# Side-chain chemistry at a nanobody interface with a Holliday junction resolvase

This site on a Holliday junction resolvase from Actinomycetes mixes small hydrophobic side chains with exposed backbone and charged groups. A binder has to cover the nonpolar surface while compensating the polar groups for the water it displaces. Here, substitutions in a nanobody are tested in successive variants, each built on and compared with the current lead. All structures and outcomes come from computational prediction, and none is a laboratory measurement.

Target sequence: MGNSAKNKGDRFEREAVTALVELLPEFAVENPMRMLGAGRKDDIGDLSVLPDTAVQVRAKKDMGQAIRSSAEDSVKQAANGRVPYALGMVPILGTRANQVRWLACTALDAWPGGMDPVAEFAIVSKALAWVRDDAGPHGYRPWQRLERVGLLRGPGYPALIAPLEAWTDAYRRMSEADTLLAA

Starting nanobody sequence: QLQLVESGGGLVQPGGSLRLSCEASGFTVSDYSMGWYRQAPGKQRELVAFIQLLDITVYADSVKGRFTISRDNAKNTVYLQMNSLRPEDTAIYYCAKIPGLWPTERTLRKAYWGKGTPVTVSS

Structure prediction before any mutation:
């Protein structure tokens, strides 16, 4: 008899690996996979995909809890793993079955290349509505989604919240800039 | 305007103590990783102490047990308490705002540095 909540979490972790590999194939390790927890005393994240980034996947009905805890826990995991970047991945639940939409939730100091968020929120539901609002097929260009990075403040740990594509685009741009400096 | 202003350096005898201060403006120190680095004449700049976003601290082996990094968020200031000073601690000490949660070659290329405060340990 399987645990339905645990099996759902395991599926989202596999889908998160796939999403990161599809968005950042040139930066992924040779065998991208879910992190197996056995044998380590500290928590270094849920995924083995990007060698310089700790990733926490958090699929919860309470999106506010998922957003804040994924950002905070990924920072701790980055410290344990001695890596400079942290990424909370939160799936938007209750969407179409064909494709998972992902939020990136991270600390200011963990954003690749740095970030000046374009909006600030004290209330989770407003931040979530803002990030999810694509304005439909008439309003937003694809690059506007890459710039839709907000800061969620409140009691406790502040978190950046954005579409996953914004985080991975920043990661690619940072990594490509470093390659040009080395050439 | 980002600014880091170090103070508290000077001349001290072996075994003495100094407390360095780094007052930041233009950003909030509690939102970023901060570090103290030092550079002796003819040597490369090296990490002394690092305080991460959640107050996780890391020290160079040569200073463990003698130096303590801390911050005061109300004053937007990072400190380095240096005890049991030795002549080999003589250097210019720099405060740094370091992007990312861990210092790497990549993150250090984008670090913001103070102008430094000299420390001389001699009898």

Residues are numbered sequentially along each chain, without an antibody numbering scheme.

## CDR2 and CDR3 at the target helix and adjoining loops

The first variant changes L to V at position 101 in CDR3. The leucine rests against target V75, A78, P84, A86, D109 and A110, and shares a backbone hydrogen bond with P84. The modelled interface improves greatly, and this variant becomes the current lead. Valine keeps the hydrogen bond and concentrates its packing on V75, A78 and A79 of the target helix, while binder L53 gains contact with target D109. The shorter side chain may let both binder loops settle more comfortably.

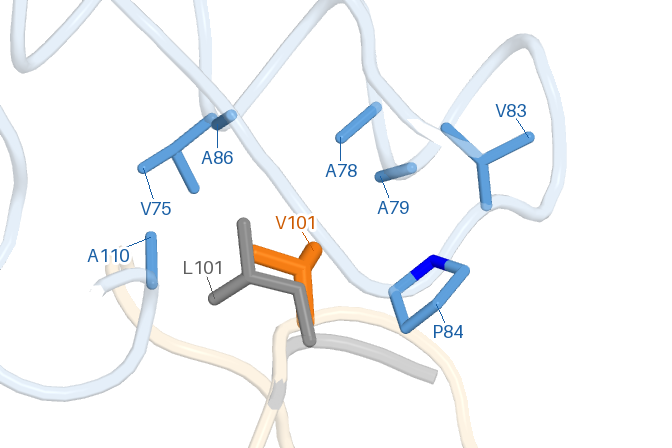
L to V at position 101 near target V75, A78, A79 and P84, with the old side chain in gray, the new one in orange and target residues in blue. These views use one predicted model apiece and draw its polar contacts as dashes; the text counts only contacts that most of the models share.

Next comes Q to N at position 52, a CDR2 residue that only grazes target A79. This is computed to be strongly unfavorable, and Q52 stays. Asparagine makes marginal contact with target V75 and A79. Binder R106 gains target Y85, but binder L53 loses target D109, and binder L54 loses target E72 and Y157. These losses suggest that glutamine helps position the rest of CDR2.

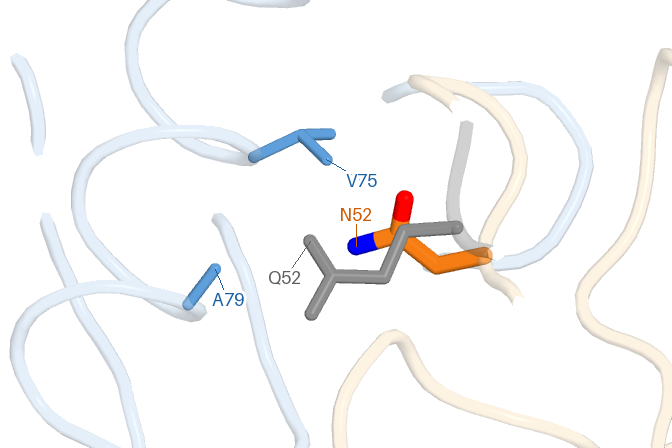
Q to N at position 52, beside target V75 and A79.

A triple variant combines L to S at position 53, W to F at position 102 and K to Y at position 110. In the current lead, L53 of CDR2 touches target V75 and D109. In CDR3, W102 covers target A79, R82 and V83, and K110 forms a salt bridge with target D178. The modelled interface improves, and all three substitutions are carried forward.

Serine hydrogen-bonds to target D109 and Y157, and its backbone also bonds to D109. Phenylalanine retains target R82 and V83. Tyrosine lies against target G113 and M174, with hydrogen bonds to D178 and the M174 backbone. A small hydroxyl group plausibly suits the D109 carboxylate better than leucine does, but the gain cannot be assigned to any one substitution.

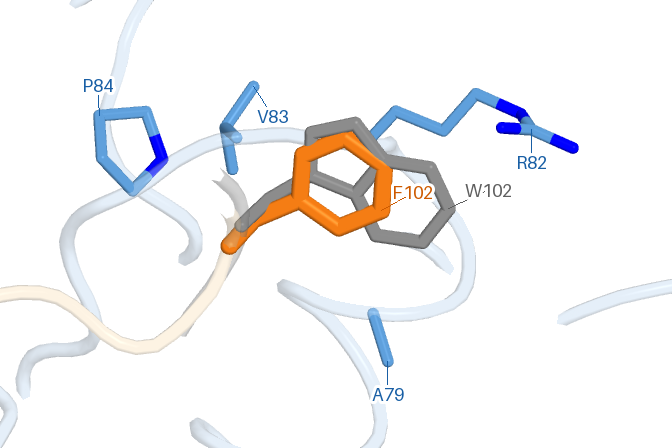
W to F at position 102, with target A79, R82, V83 and P84.

## The surface around target D109 and P84

S to I at position 53 is paired with F to Y at position 102. The serine bonds to target D109 and Y157, and the phenylalanine contacts target R82 and V83. The modelled interface deteriorates sharply, so neither substitution is kept. Tyrosine preserves the ring's contacts, whereas isoleucine leans on target Y157 without the serine's hydrogen bonds. Binder S33 and V101 also lose their packing against target D109. The contacts point toward position 53, although this variant does not separate the two changes.

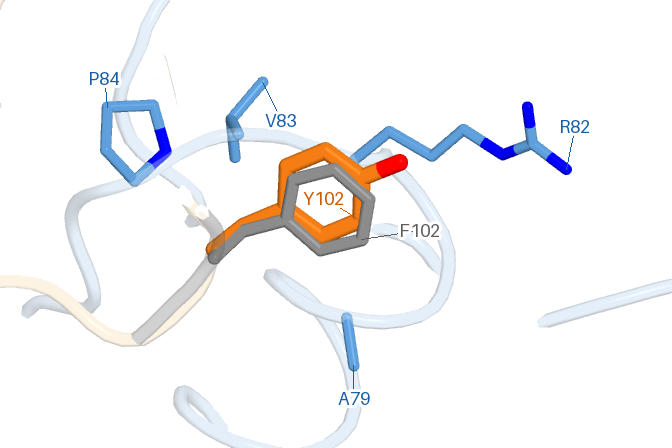
F to Y at position 102, alongside target A79, R82, V83 and P84.

On its own, S to I at position 53 replaces the same partner of target D109 and Y157. The computed effect is strongly unfavorable, and the current lead stands. No reliable binding arrangement emerges, so new contacts cannot be described. Isoleucine is larger and has no hydroxyl, which probably makes it a poor neighbor for these polar groups. This substitution alone could account for the preceding result.

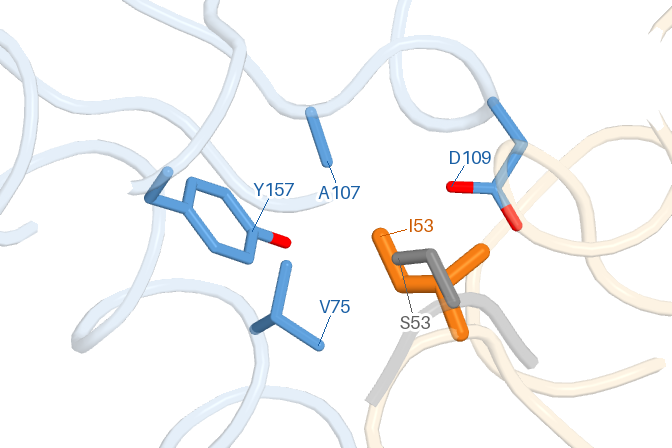
S to I at position 53, with target V75, A107, D109 and Y157.

Another variant makes two CDR3 changes, V to Y at position 101 and R to K at position 109. The valine touches target V75, D109 and A110 and bonds to the P84 backbone. The arginine forms a salt bridge with target D178 and contacts L181. A large deterioration of the modelled interface follows, and the pair is dropped. The nanobody cannot be placed with confidence. Tyrosine may be too bulky for the space valine fills, though lysine could also be a poorer partner for target D178.

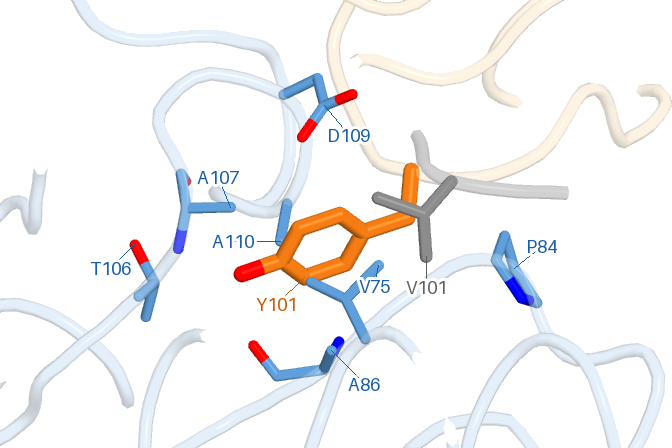
V to Y at position 101, superimposed on the earlier design's pose near target V75, P84, D109 and A110.

S to I at position 53 then appears with V to L at position 101. Both original residues contact target D109, with serine also reaching Y157 and valine reaching V75, P84 and A110. The combination is computed to be highly unfavorable and is not retained. Both new side chains meet target V75, and leucine adds A78 while keeping the P84 backbone bond. The serine's hydrogen bonds disappear, and binder L54 loses target E72 and Y157, suggesting that CDR2 is displaced.

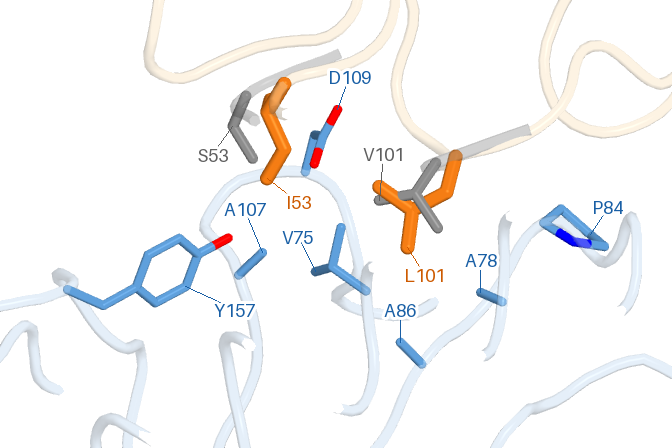
V to L at position 101 and S to I at position 53, among target V75, A78, P84, D109 and Y157.

F to P at position 102 replaces the aromatic ring lying against target R82 and V83. The modelled interface deteriorates markedly, leaving the current lead in place. Proline contacts target Y85 instead. Binder V101 loses target V75 and D109, and binder P99 loses target G113. Proline offers less surface and restricts the backbone, so it likely reshapes this stretch of CDR3.

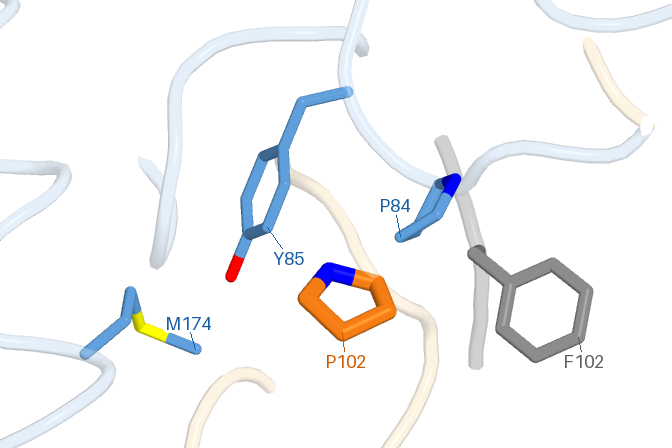
F to P at position 102 near target P84, Y85 and M174, with the old binder superimposed on the new pose.

## The target loop from L108 to G114 and its neighbors

P to R at position 99 alters a CDR3 residue that sits against target G113. The modelled interface is essentially unchanged, and proline is kept. Arginine touches the adjacent target G114 but forms no salt bridge, apparently trading one modest contact for another.

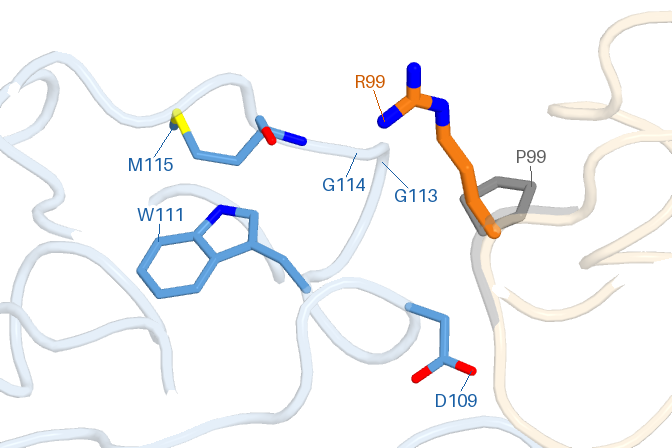
P to R at position 99, near target D109, W111, G113 and G114.

The next variant joins D to L at position 31 in CDR1 with Y to T at position 110. The aspartate contacts target L108 and forms a salt bridge with R153, while the tyrosine engages target G113, M174 and D178. Together they are computed to be about neutral, and the current lead is unaltered. Leucine rests on target L108 and P158, and threonine has no persistent target contact. New nonpolar packing may offset the losses, or the lost interactions may contribute little.

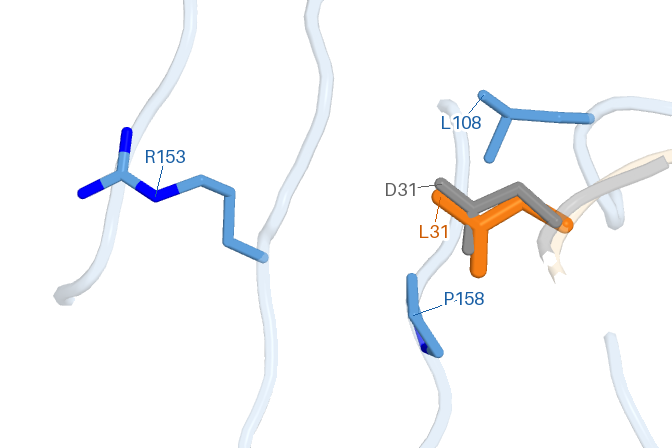
D to L at position 31, with target L108, R153 and P158.

Three substitutions follow together: S to I at position 53, V to L at position 101 and F to W at position 102. Beforehand, serine bonds to target D109 and Y157, valine contacts V75, P84, D109 and A110, and phenylalanine covers R82 and V83. The modelled interface deteriorates greatly, and the variant is set aside. Leucine spreads farther, reaching target A78 and A86, and tryptophan holds R82 and V83. Isoleucine touches only target V75. Broader hydrophobic contact from CDR3 does not appear to make up for the serine's hydrogen bonds.

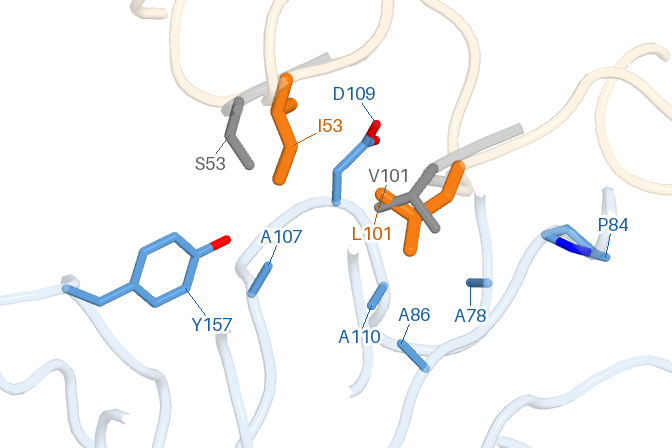
V to L at position 101 and S to I at position 53, with target A78, P84, A86, D109 and Y157.

A different combination is S to R at position 33, S to T at position 53 and R to T at position 109. The two serines, in CDR1 and CDR2, both hydrogen-bond to target D109, and the arginine pairs with target D178. This set is computed to be strongly unfavorable and is discarded. The prediction gives no dependable arrangement of the complex. Crowding around target D109 and loss of the salt bridge are both plausible causes, so the effect of threonine alone at binder position 53 remains unknown.

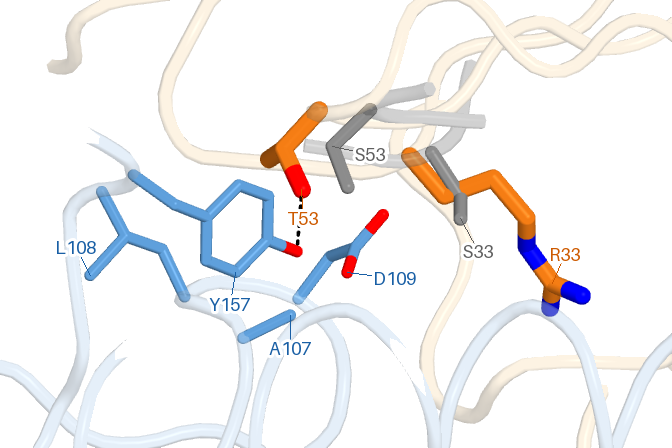
S to T at position 53 and S to R at position 33, near target A107, L108, D109 and Y157.

Y to N at position 110 replaces the ring that contacts target G113 and M174 and hydrogen-bonds to D178 and the M174 backbone. The modelled interface shows no appreciable change, and tyrosine remains. Asparagine finds no stable partner on the target, and binder R109 loses contact with target L181. Taken with the threonine variant, this suggests that the tyrosine's contacts are largely dispensable.

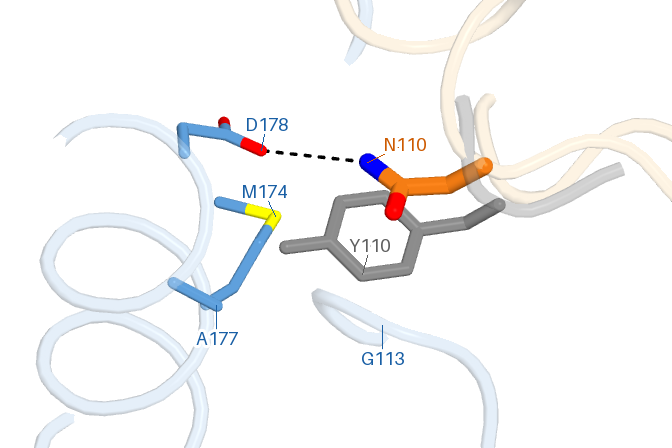
Y to N at position 110, with target G113, M174, A177 and D178.

## Contacts with target A79 to Y85, L108 and D109

Y to N at position 32 in CDR1 accompanies F to W at position 102. The tyrosine lies against target L108 and D109, and the phenylalanine against target R82 and V83. The pair is computed to be favorable, and this variant becomes the current lead. Asparagine only brushes L108 and D109, tryptophan extends the aromatic contact to target A79, and binder V101 gains packing against target P84. The larger ring may cover this patch better, or the smaller CDR1 residue may relieve crowding. Neither effect is isolated.

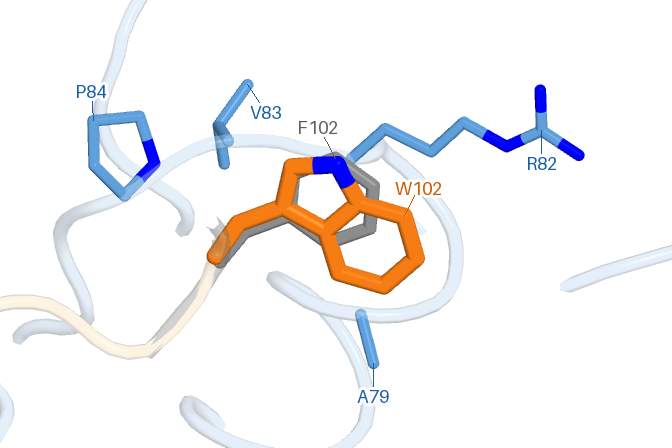
F to W at position 102, beside target A79, R82, V83 and P84.

In this background, S to I at position 53 again replaces the serine bonded to target D109 and Y157. The modelled interface deteriorates severely, and serine is retained. The variant has no trustworthy predicted placement. The changes at binder positions 32 and 102 do not seem to lessen the preference for a small hydrogen-bonding residue here.

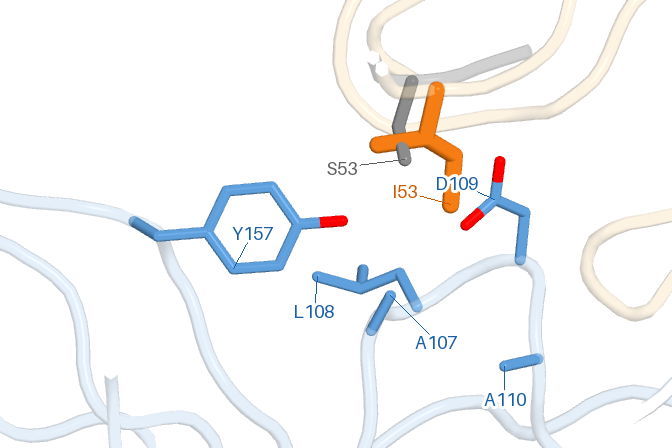
S to I at position 53, overlaid on the earlier design's pose with target A107, L108, D109 and Y157.

S to M at position 53 is combined with T to R at position 107. The serine links target D109 and Y157, while the CDR3 threonine rests on target Y85. The result is computed to be highly unfavorable, and neither substitution is adopted. The complex is too uncertain for its contacts to be read. Methionine is more flexible than isoleucine but also lacks a hydroxyl, which may explain the loss, though the arginine could contribute.

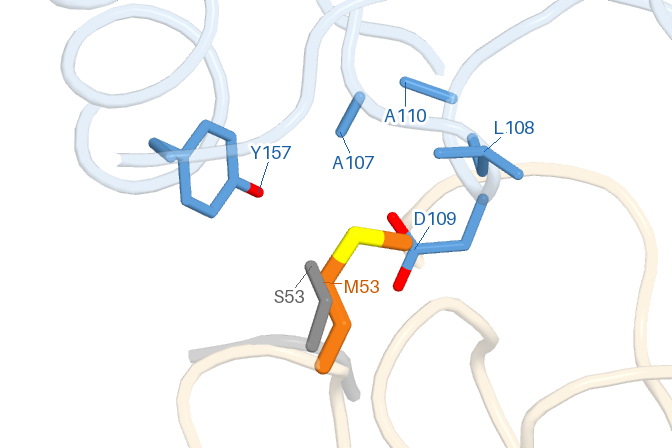
S to M at position 53, overlaid on the earlier design's pose with target L108, D109, A110 and Y157.

## The whole interface

The best design overall carries Y to N at position 32, L to S at position 53, L to V at position 101 and K to Y at position 110, with position 102 back at its original tryptophan. Its interface is confidently predicted and is computed to be far more favorable than that of the starting nanobody.

Final nanobody sequence: QLQLVESGGGLVQPGGSLRLSCEASGFTVSDNSMGWYRQAPGKQRELVAFIQSLDITVYADSVKGRFTISRDNAKNTVYLQMNSLRPEDTAIYYCAKIPGVWPTERTLRYAYWGKGTPVTVSS

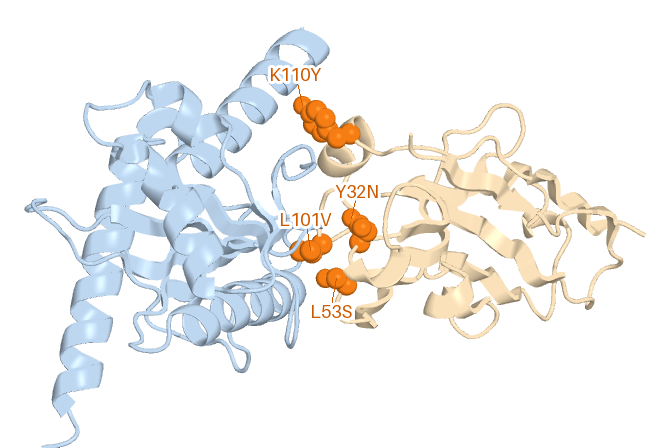
The final complex, with the target in pale blue, the binder in pale orange and side chains that differ from the start as orange spheres.

The predictions favor small hydrogen-bonding residues around target D109. Binder S33, S53 and the G100 backbone all bond to it, and S53 also reaches target Y157. Next to this polar center, they favor a compact valine at binder position 101, bonded through its backbone to target P84, and an aromatic ring at position 102 over target R82 and V83. Binder L54 and I56 supply nonpolar cover for the target helix, and glutamine is preferred to asparagine at position 52 despite making little contact.

Binder R106 and R109 provide positive charge opposite target D178, with R106 also pairing with target D52, although no variant isolates either arginine. Binder positions 99 and 110, and possibly 31, appear more tolerant. The predictions argue most directly against isoleucine at position 53, proline at 102 and asparagine at 52. Methionine at 53 and bulky residues at 33 or 101 also warrant caution, though that evidence comes only from combined substitutions.